Tuning a minibinder against a bacterial MaoC-like protein

The starting design is a 66-residue minibinder with two helices and two loops lying against a bacterial MaoC-like domain-containing protein.

Target: MRRYEHLVDLRALVGEPLGDSDWLIIDQARIDRFADATEDRQWIHVDPQRAALGPFGAPIAHGFLTLSLLPVFFESAYAIADVRMAVNYGLDRVRFTAPVPVGSRLRARFTLKRWDAIDGGAQLGIEAVIERDGAAKPVCIAESLIRCFT

Starting binder: RYPDLSGYSEAERYARMRQAYREWERRVAERAARGESDLANDEELDQEYLELLEWFPANGFRPKYL

The binder's first helix runs from the target's Leu53–Gly57 stretch past Pro99 to Lys137. A connecting loop and the second helix meet target Arg95 and Lys137, while the tail lies along target Gln42, Trp43, Ile44 and Phe56. Every structure and outcome here is a computed prediction, untested by experiment. Each mutant is built on the current lead, initially this design, and compared with it.

1. Q: Binder Tyr21 rests against target Phe56 and Pro99, and Asp46 forms salt bridges with target Arg95 and Lys137. Is Y21K+D46Y a stronger binder? A: No, it is predicted to be far weaker, and the lead stays. No reliable pose emerges. Putting a charge on a nonpolar patch and removing an acid from between basic residues could both contribute.

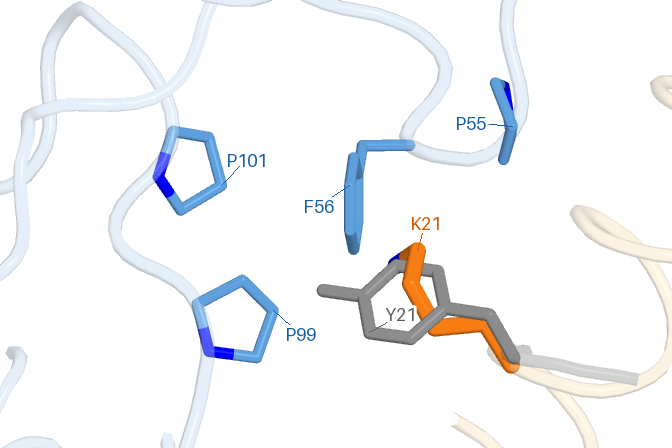
Y21K near target Phe56 and Pro99, with the old side chain gray, the new one orange and target residues blue. Each close-up shows one of several predicted models, with close polar atoms joined by dashes; the discussion ignores those that don't recur across predictions.

2. Q: Binder Tyr14 touches target Trp43 and Leu53–Pro55, and Arg18 hydrogen-bonds to the backbone of target Leu53 and Gly54. Does Y14F+R18M enhance binding? A: No, it reduces predicted binding and is dropped. Phe14 loses Leu53, and Met18 touches Pro55 and Gly57 without the hydrogen bonds. This exposed backbone probably prefers a polar partner.

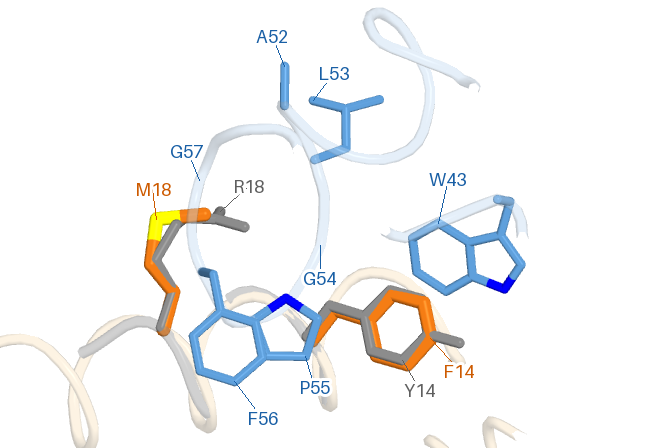
Y14F and R18M beside target Trp43 and Ala52–Gly57.

3. Q: Binder Glu25 pairs with target Arg132, and Leu66 leans on target Phe56. Is binding diminished in E25K+L66I? A: No, computed binding is about the same, so the lead stays. Ile66 keeps the Phe56 contact, while Lys25 finds no lasting partner. The salt bridge therefore looks dispensable.

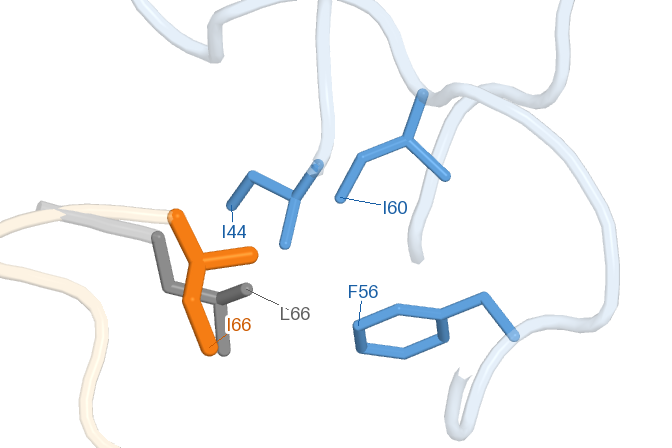
L66I with target Ile44, Phe56 and Ile60.

4. Q: Binder Val28 touches target Ala136 and Lys137, and Phe61 nestles among target Trp43, Ile44, Pro55 and Phe56. V28Y+F61Y: good idea or bad idea? A: Bad idea; predicted binding drops, and neither mutation is kept. Both tyrosines retain those neighbors, but binder Trp24 loses target Ala98, and Leu39 lets go of Ala136 and Lys137. Tyr28 may crowd that region, or Tyr61's hydroxyl may suit its greasy surroundings poorly.

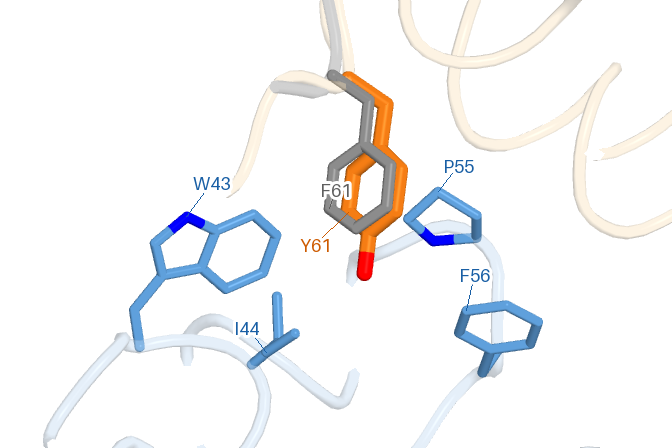
F61Y among target Trp43, Ile44, Pro55 and Phe56.

5. Q: Binder Asp46 bridges target Arg95 and Lys137, and Tyr65 makes a backbone hydrogen bond to target Gln42. Is D46E+Y65H a stronger binder? A: No, it is expected to bind about as well, leaving the lead unchanged. Glu46 pairs only with Arg95, His65 keeps the backbone bond, and binder Leu66 trades target Phe56 for a backbone bond to Gly63. Retaining an acid at 46 may be enough.

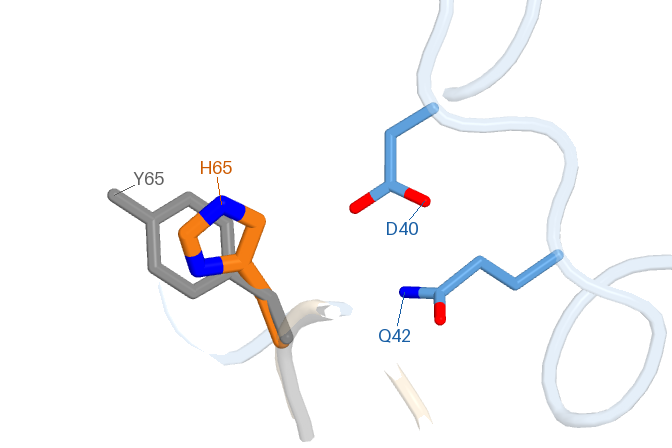
Y65H beside target Asp40 and Gln42.

6. Q: Binder Pro63 sits against target Ile44, near Tyr65's backbone bond to target Gln42. Does P63Q+Y65F enhance binding? A: No, modelled binding is essentially unaltered, and the lead stays. Gln63 touches Gln42 and Ile44, while Phe65 keeps the bond and reaches target Phe64. The added contacts bring no evident gain, suggesting that these positions are tolerant.

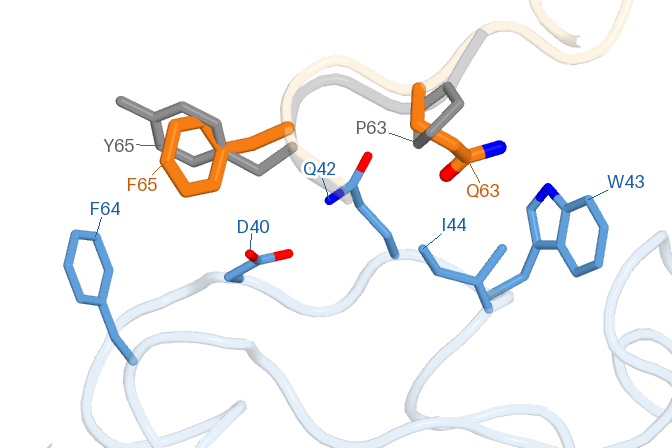
P63Q and Y65F with target Gln42, Ile44 and Phe64.

7. Q: Binder Tyr14 covers target Trp43 and Leu53–Pro55, and Glu25 reaches target Arg132. Is binding diminished in Y14S+E25D? A: Yes, predicted binding is diminished, and the mutant is discarded. Its position on the target is uncertain. Since mutant 3 tolerates losing the salt bridge, the missing ring at 14 is the likelier cause.

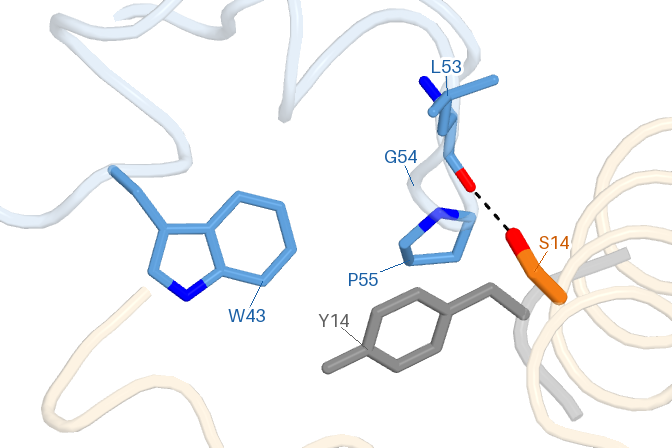
Y14S near target Trp43, Leu53, Gly54 and Pro55.

8. Q: Binder Glu25 pairs with target Arg132, and Phe61 occupies the patch around target Trp43 and Ile44. E25D+F61Y: good idea or bad idea? A: Bad idea; computed binding falls, so the lead stands. Asp25 loses the salt bridge, and Tyr61 keeps the same neighbors. F61Y also appears in the weakened mutant 4, which casts suspicion on its hydroxyl without proving the case.

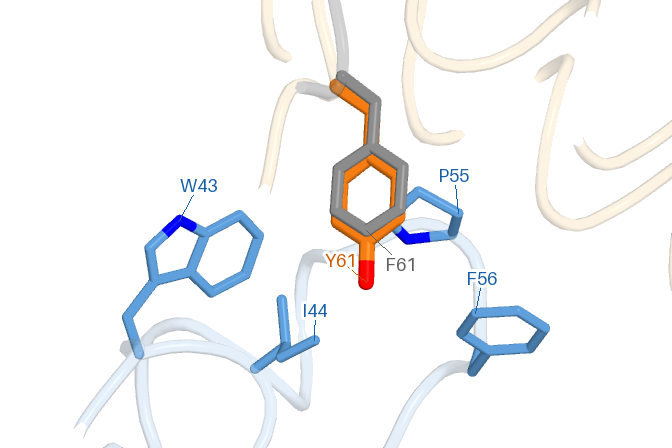
F61Y against target Trp43, Ile44, Pro55 and Phe56.

9. Q: Binder Arg22 only grazes target Gly57, and Lys64 makes a backbone hydrogen bond to target Gln42. Is R22N+K64R a stronger binder? A: No, predicted binding is comparable, and neither mutation is kept. Asn22 has no lasting contact, while Arg64 keeps the bond and adds a salt bridge to target Asp40. Competition from water may make that pairing worth little.

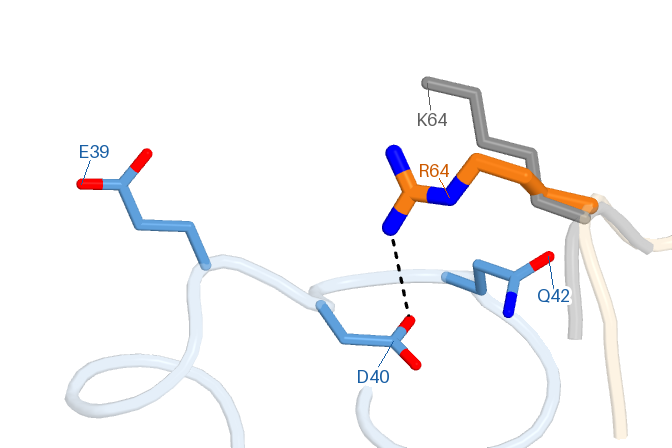
K64R near target Glu39, Asp40 and Gln42.

10. Q: Binder Tyr21 lies on target Phe56 and Pro99, and the binder's own Phe56 meets target Pro55 and Phe56. Does Y21L+F56W enhance binding? A: Yes, it enhances predicted binding and becomes the current lead. Both new residues keep those partners, although Glu25's salt bridge to target Arg132 disappears. A smaller leucine and a broader tryptophan may fit this nonpolar surface better together, but their contributions cannot be separated.

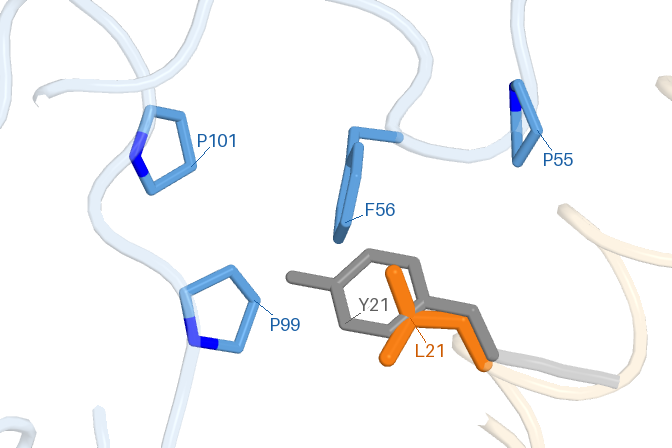
Y21L with target Pro55, Phe56, Pro99 and Pro101.

11. Q: Binder Val28 contacts target Ala136 and Lys137, and Tyr65 holds target Gln42 through a backbone bond. Is binding diminished in V28A+Y65N? A: No, the prediction is that it is enhanced, and this becomes the current lead. Ala28 merely brushes its neighbors. Asn65 adds a hydrogen bond to Gln42, which Lys64 now also lies against, while binder Ala40 leaves target Pro138. Reduced bulk at 28 or a better polar match at 65 could be responsible.

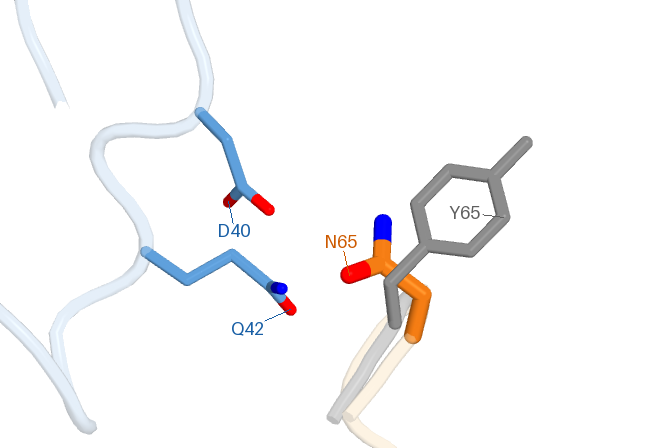
Y65N next to target Asp40 and Gln42.

12. Q: Binder Lys64 lies against target Gln42 and makes a backbone bond to it, while Leu66 touches target Phe56. K64M+L66A: good idea or bad idea? A: Bad idea; expected binding drops, and the lead stays. Met64 retains only the backbone bond, Ala66 loses Phe56, and Asn65 loses its hydrogen bonds to Gln42. The tail seems to loosen, perhaps for want of a sizeable nonpolar residue at its end.

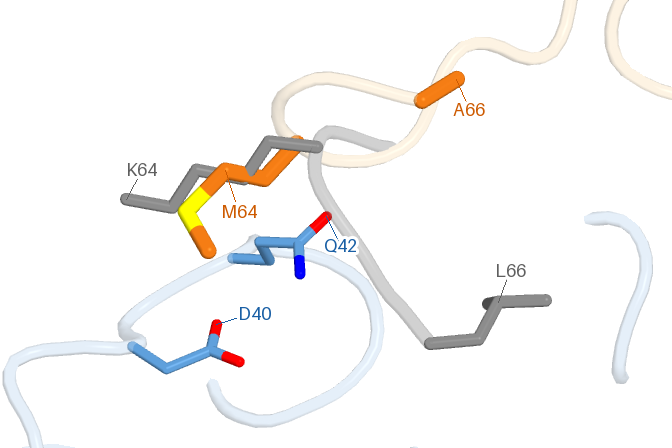
K64M and L66A with target Asp40 and Gln42, the old binder overlaid on the new pose.

13. Q: Binder Glu48 has no lasting target contact, and Leu66 rests on target Phe56. Is E48D+L66I a stronger binder? A: No, it is modelled as binding about equally, so the lead stays. Asp48 also finds no partner, Ile66 keeps Phe56, and Asn65 loses its added hydrogen bond. Both mutations are conservative, which probably explains the tolerance.

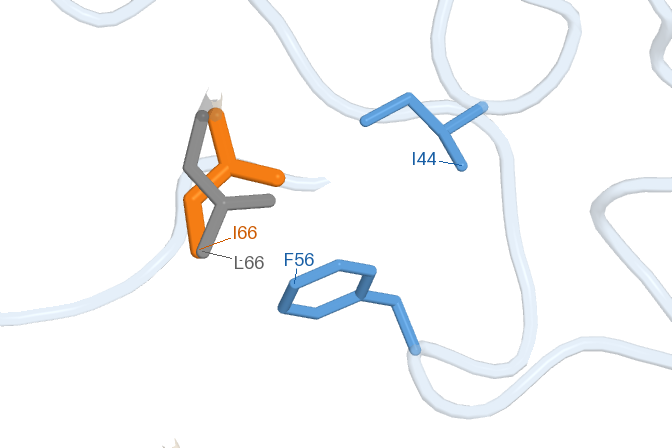
L66I near target Ile44 and Phe56.

14. Q: Binder Pro57, in the second helix, makes no regular target contact, and Leu66 touches target Phe56. Does P57A+L66I enhance binding? A: Yes, computed binding improves, making this the current lead. Ala57 has no partner either, Ile66 keeps Phe56, and Asn65 again loses its added bond, so the contacts do not explain the gain. Both earlier L66I mutants are neutral, hinting that replacing proline helps, perhaps by steadying the helix beside Trp56.

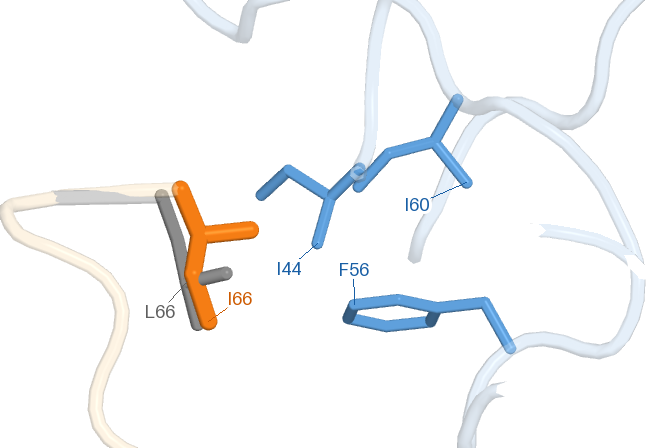
L66I alongside target Ile44, Phe56 and Ile60.

15. Q: Binder Ala28 skims target Ala136 and Lys137, and Phe61 contacts target Trp43, Ile44, Pro55 and Phe56. Is binding diminished in A28S+F61M? A: Yes, predicted binding is greatly diminished, and the lead holds. Ser28 touches Lys137 and Ile66 gains target Ile44, but Met61 loses Trp43 and Ile44. A flexible chain probably cannot span this patch as the ring does.

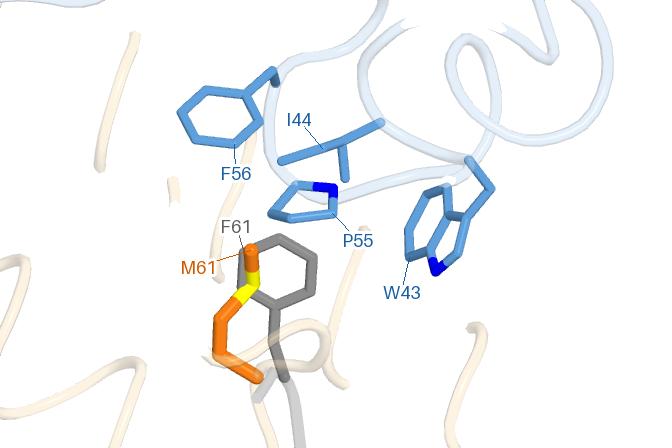
F61M with target Trp43, Ile44, Pro55 and Phe56.

16. Q: Binder Ala40 now sits against target Val129 and Ile141, and Phe61 spans the patch from target Trp43 to Phe56. A40Q+F61L: good idea or bad idea? A: Bad idea; modelled binding drops sharply, so neither is kept. Gln40 hydrogen-bonds to target Glu127 but leaves Val129, and binder Asn41 loses its bond to target Arg95. Leu61 loses Ile44 and Phe56. Both a disturbed loop and the missing ring may contribute.

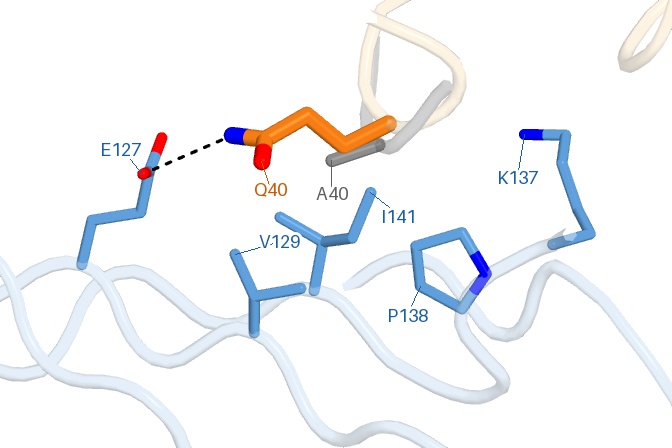
A40Q near target Glu127, Val129 and Ile141.

17. Q: Binder Leu21 contacts target Phe56 and Pro99, while Asp42 scarcely reaches target Lys137. Is L21D+D42N a stronger binder? A: No, it is predicted to be far weaker and is set aside. No dependable pose is found. As with lysine in mutant 1, a charge at 21 probably clashes with the nonpolar surface, though neither mutant tests that alone.

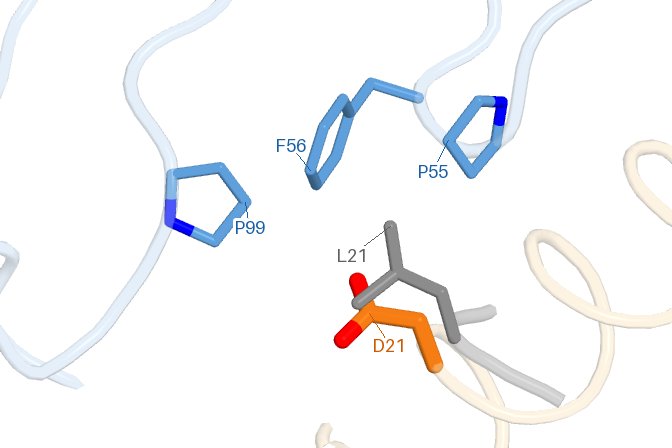
L21D beside target Pro55, Phe56 and Pro99.

18. Q: Binder Met17 rests on target Pro55, and Ala40 on target Val129 and Ile141. Does M17F+A40V enhance binding? A: No, it reduces expected binding, and the lead stays. Both keep their partners, Val40 adds a backbone bond to target Arg95, and binder Arg18 gains target Gly57, but Leu45 loses target Lys137. Extra bulk at either position may shift the fit.

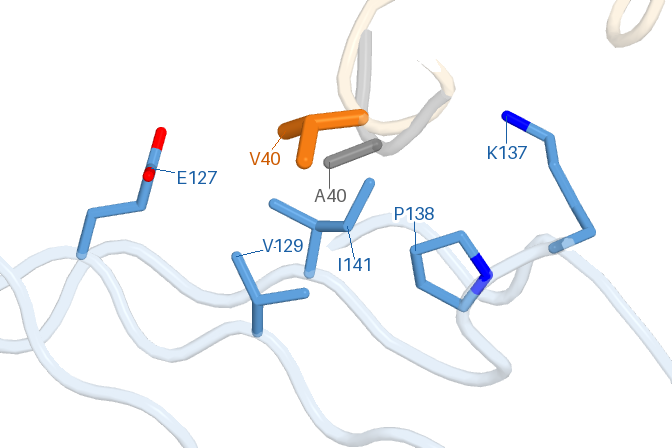
A40V with target Val129, Lys137, Pro138 and Ile141.

19. Q: Binder Asp42 lies at the edge of target Lys137, and Lys64 makes a backbone bond to target Gln42. Is binding diminished in D42H+K64E? A: Yes, computed binding is diminished, and neither mutation is kept. Glu64 retains the bond, and His42 reaches target Glu127, Val129 and Ile141. However, binder Leu39 loses Ala136 and Lys137, Ala40 loses Val129, and binder Arg31 approaches the like-charged Lys137. The loop appears displaced, and Glu64 may also be repelled by target Asp40.

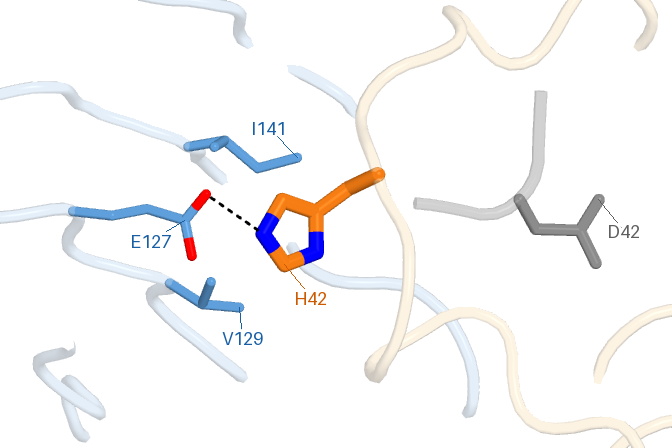
D42H with target Glu127, Val129 and Ile141, the old binder overlaid on the new pose.

The best design overall is mutant 14, carrying Y21L+V28A+F56W+P57A+Y65N+L66I. It is predicted to bind far better than the start, with a confidently modelled interface.

Final binder: RYPDLSGYSEAERYARMRQALREWERRAAERAARGESDLANDEELDQEYLELLEWWAANGFRPKNI

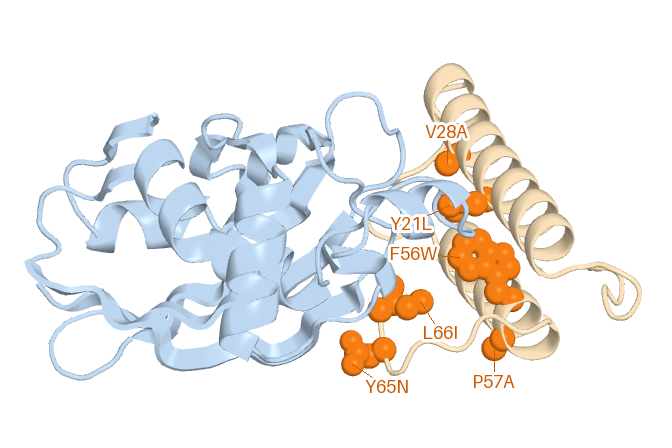
The final complex, with the target pale blue, the binder pale orange and side chains that differ from the start as orange spheres.

Because the mutations come in pairs, preferences at single positions are inferences. The predictions favor nonpolar cover for the target's Trp43, Ile44, Pro55, Phe56 and Pro99, supplied by binder Tyr14, Met17, Leu21, Tyr49, Trp56, Phe61 and Ile66. Phenylalanine at 61 stands out, since every mutant replacing it fares worse.

Around that core, the predictions favor binder Arg18 facing the target's Leu53–Gly54 backbone, an acid at 46 facing target Arg95, and small residues at 28 and 40. Backbone bonds should hold binder Leu39 to target Lys137 and positions 64 and 65 to target Gln42. They argue against charge at 21, tiny side chains at 14 or 66, extra bulk at 40 or 42 and, more tentatively, proline at 57. Salt bridges to target Arg132 or Asp40 appear to offer little.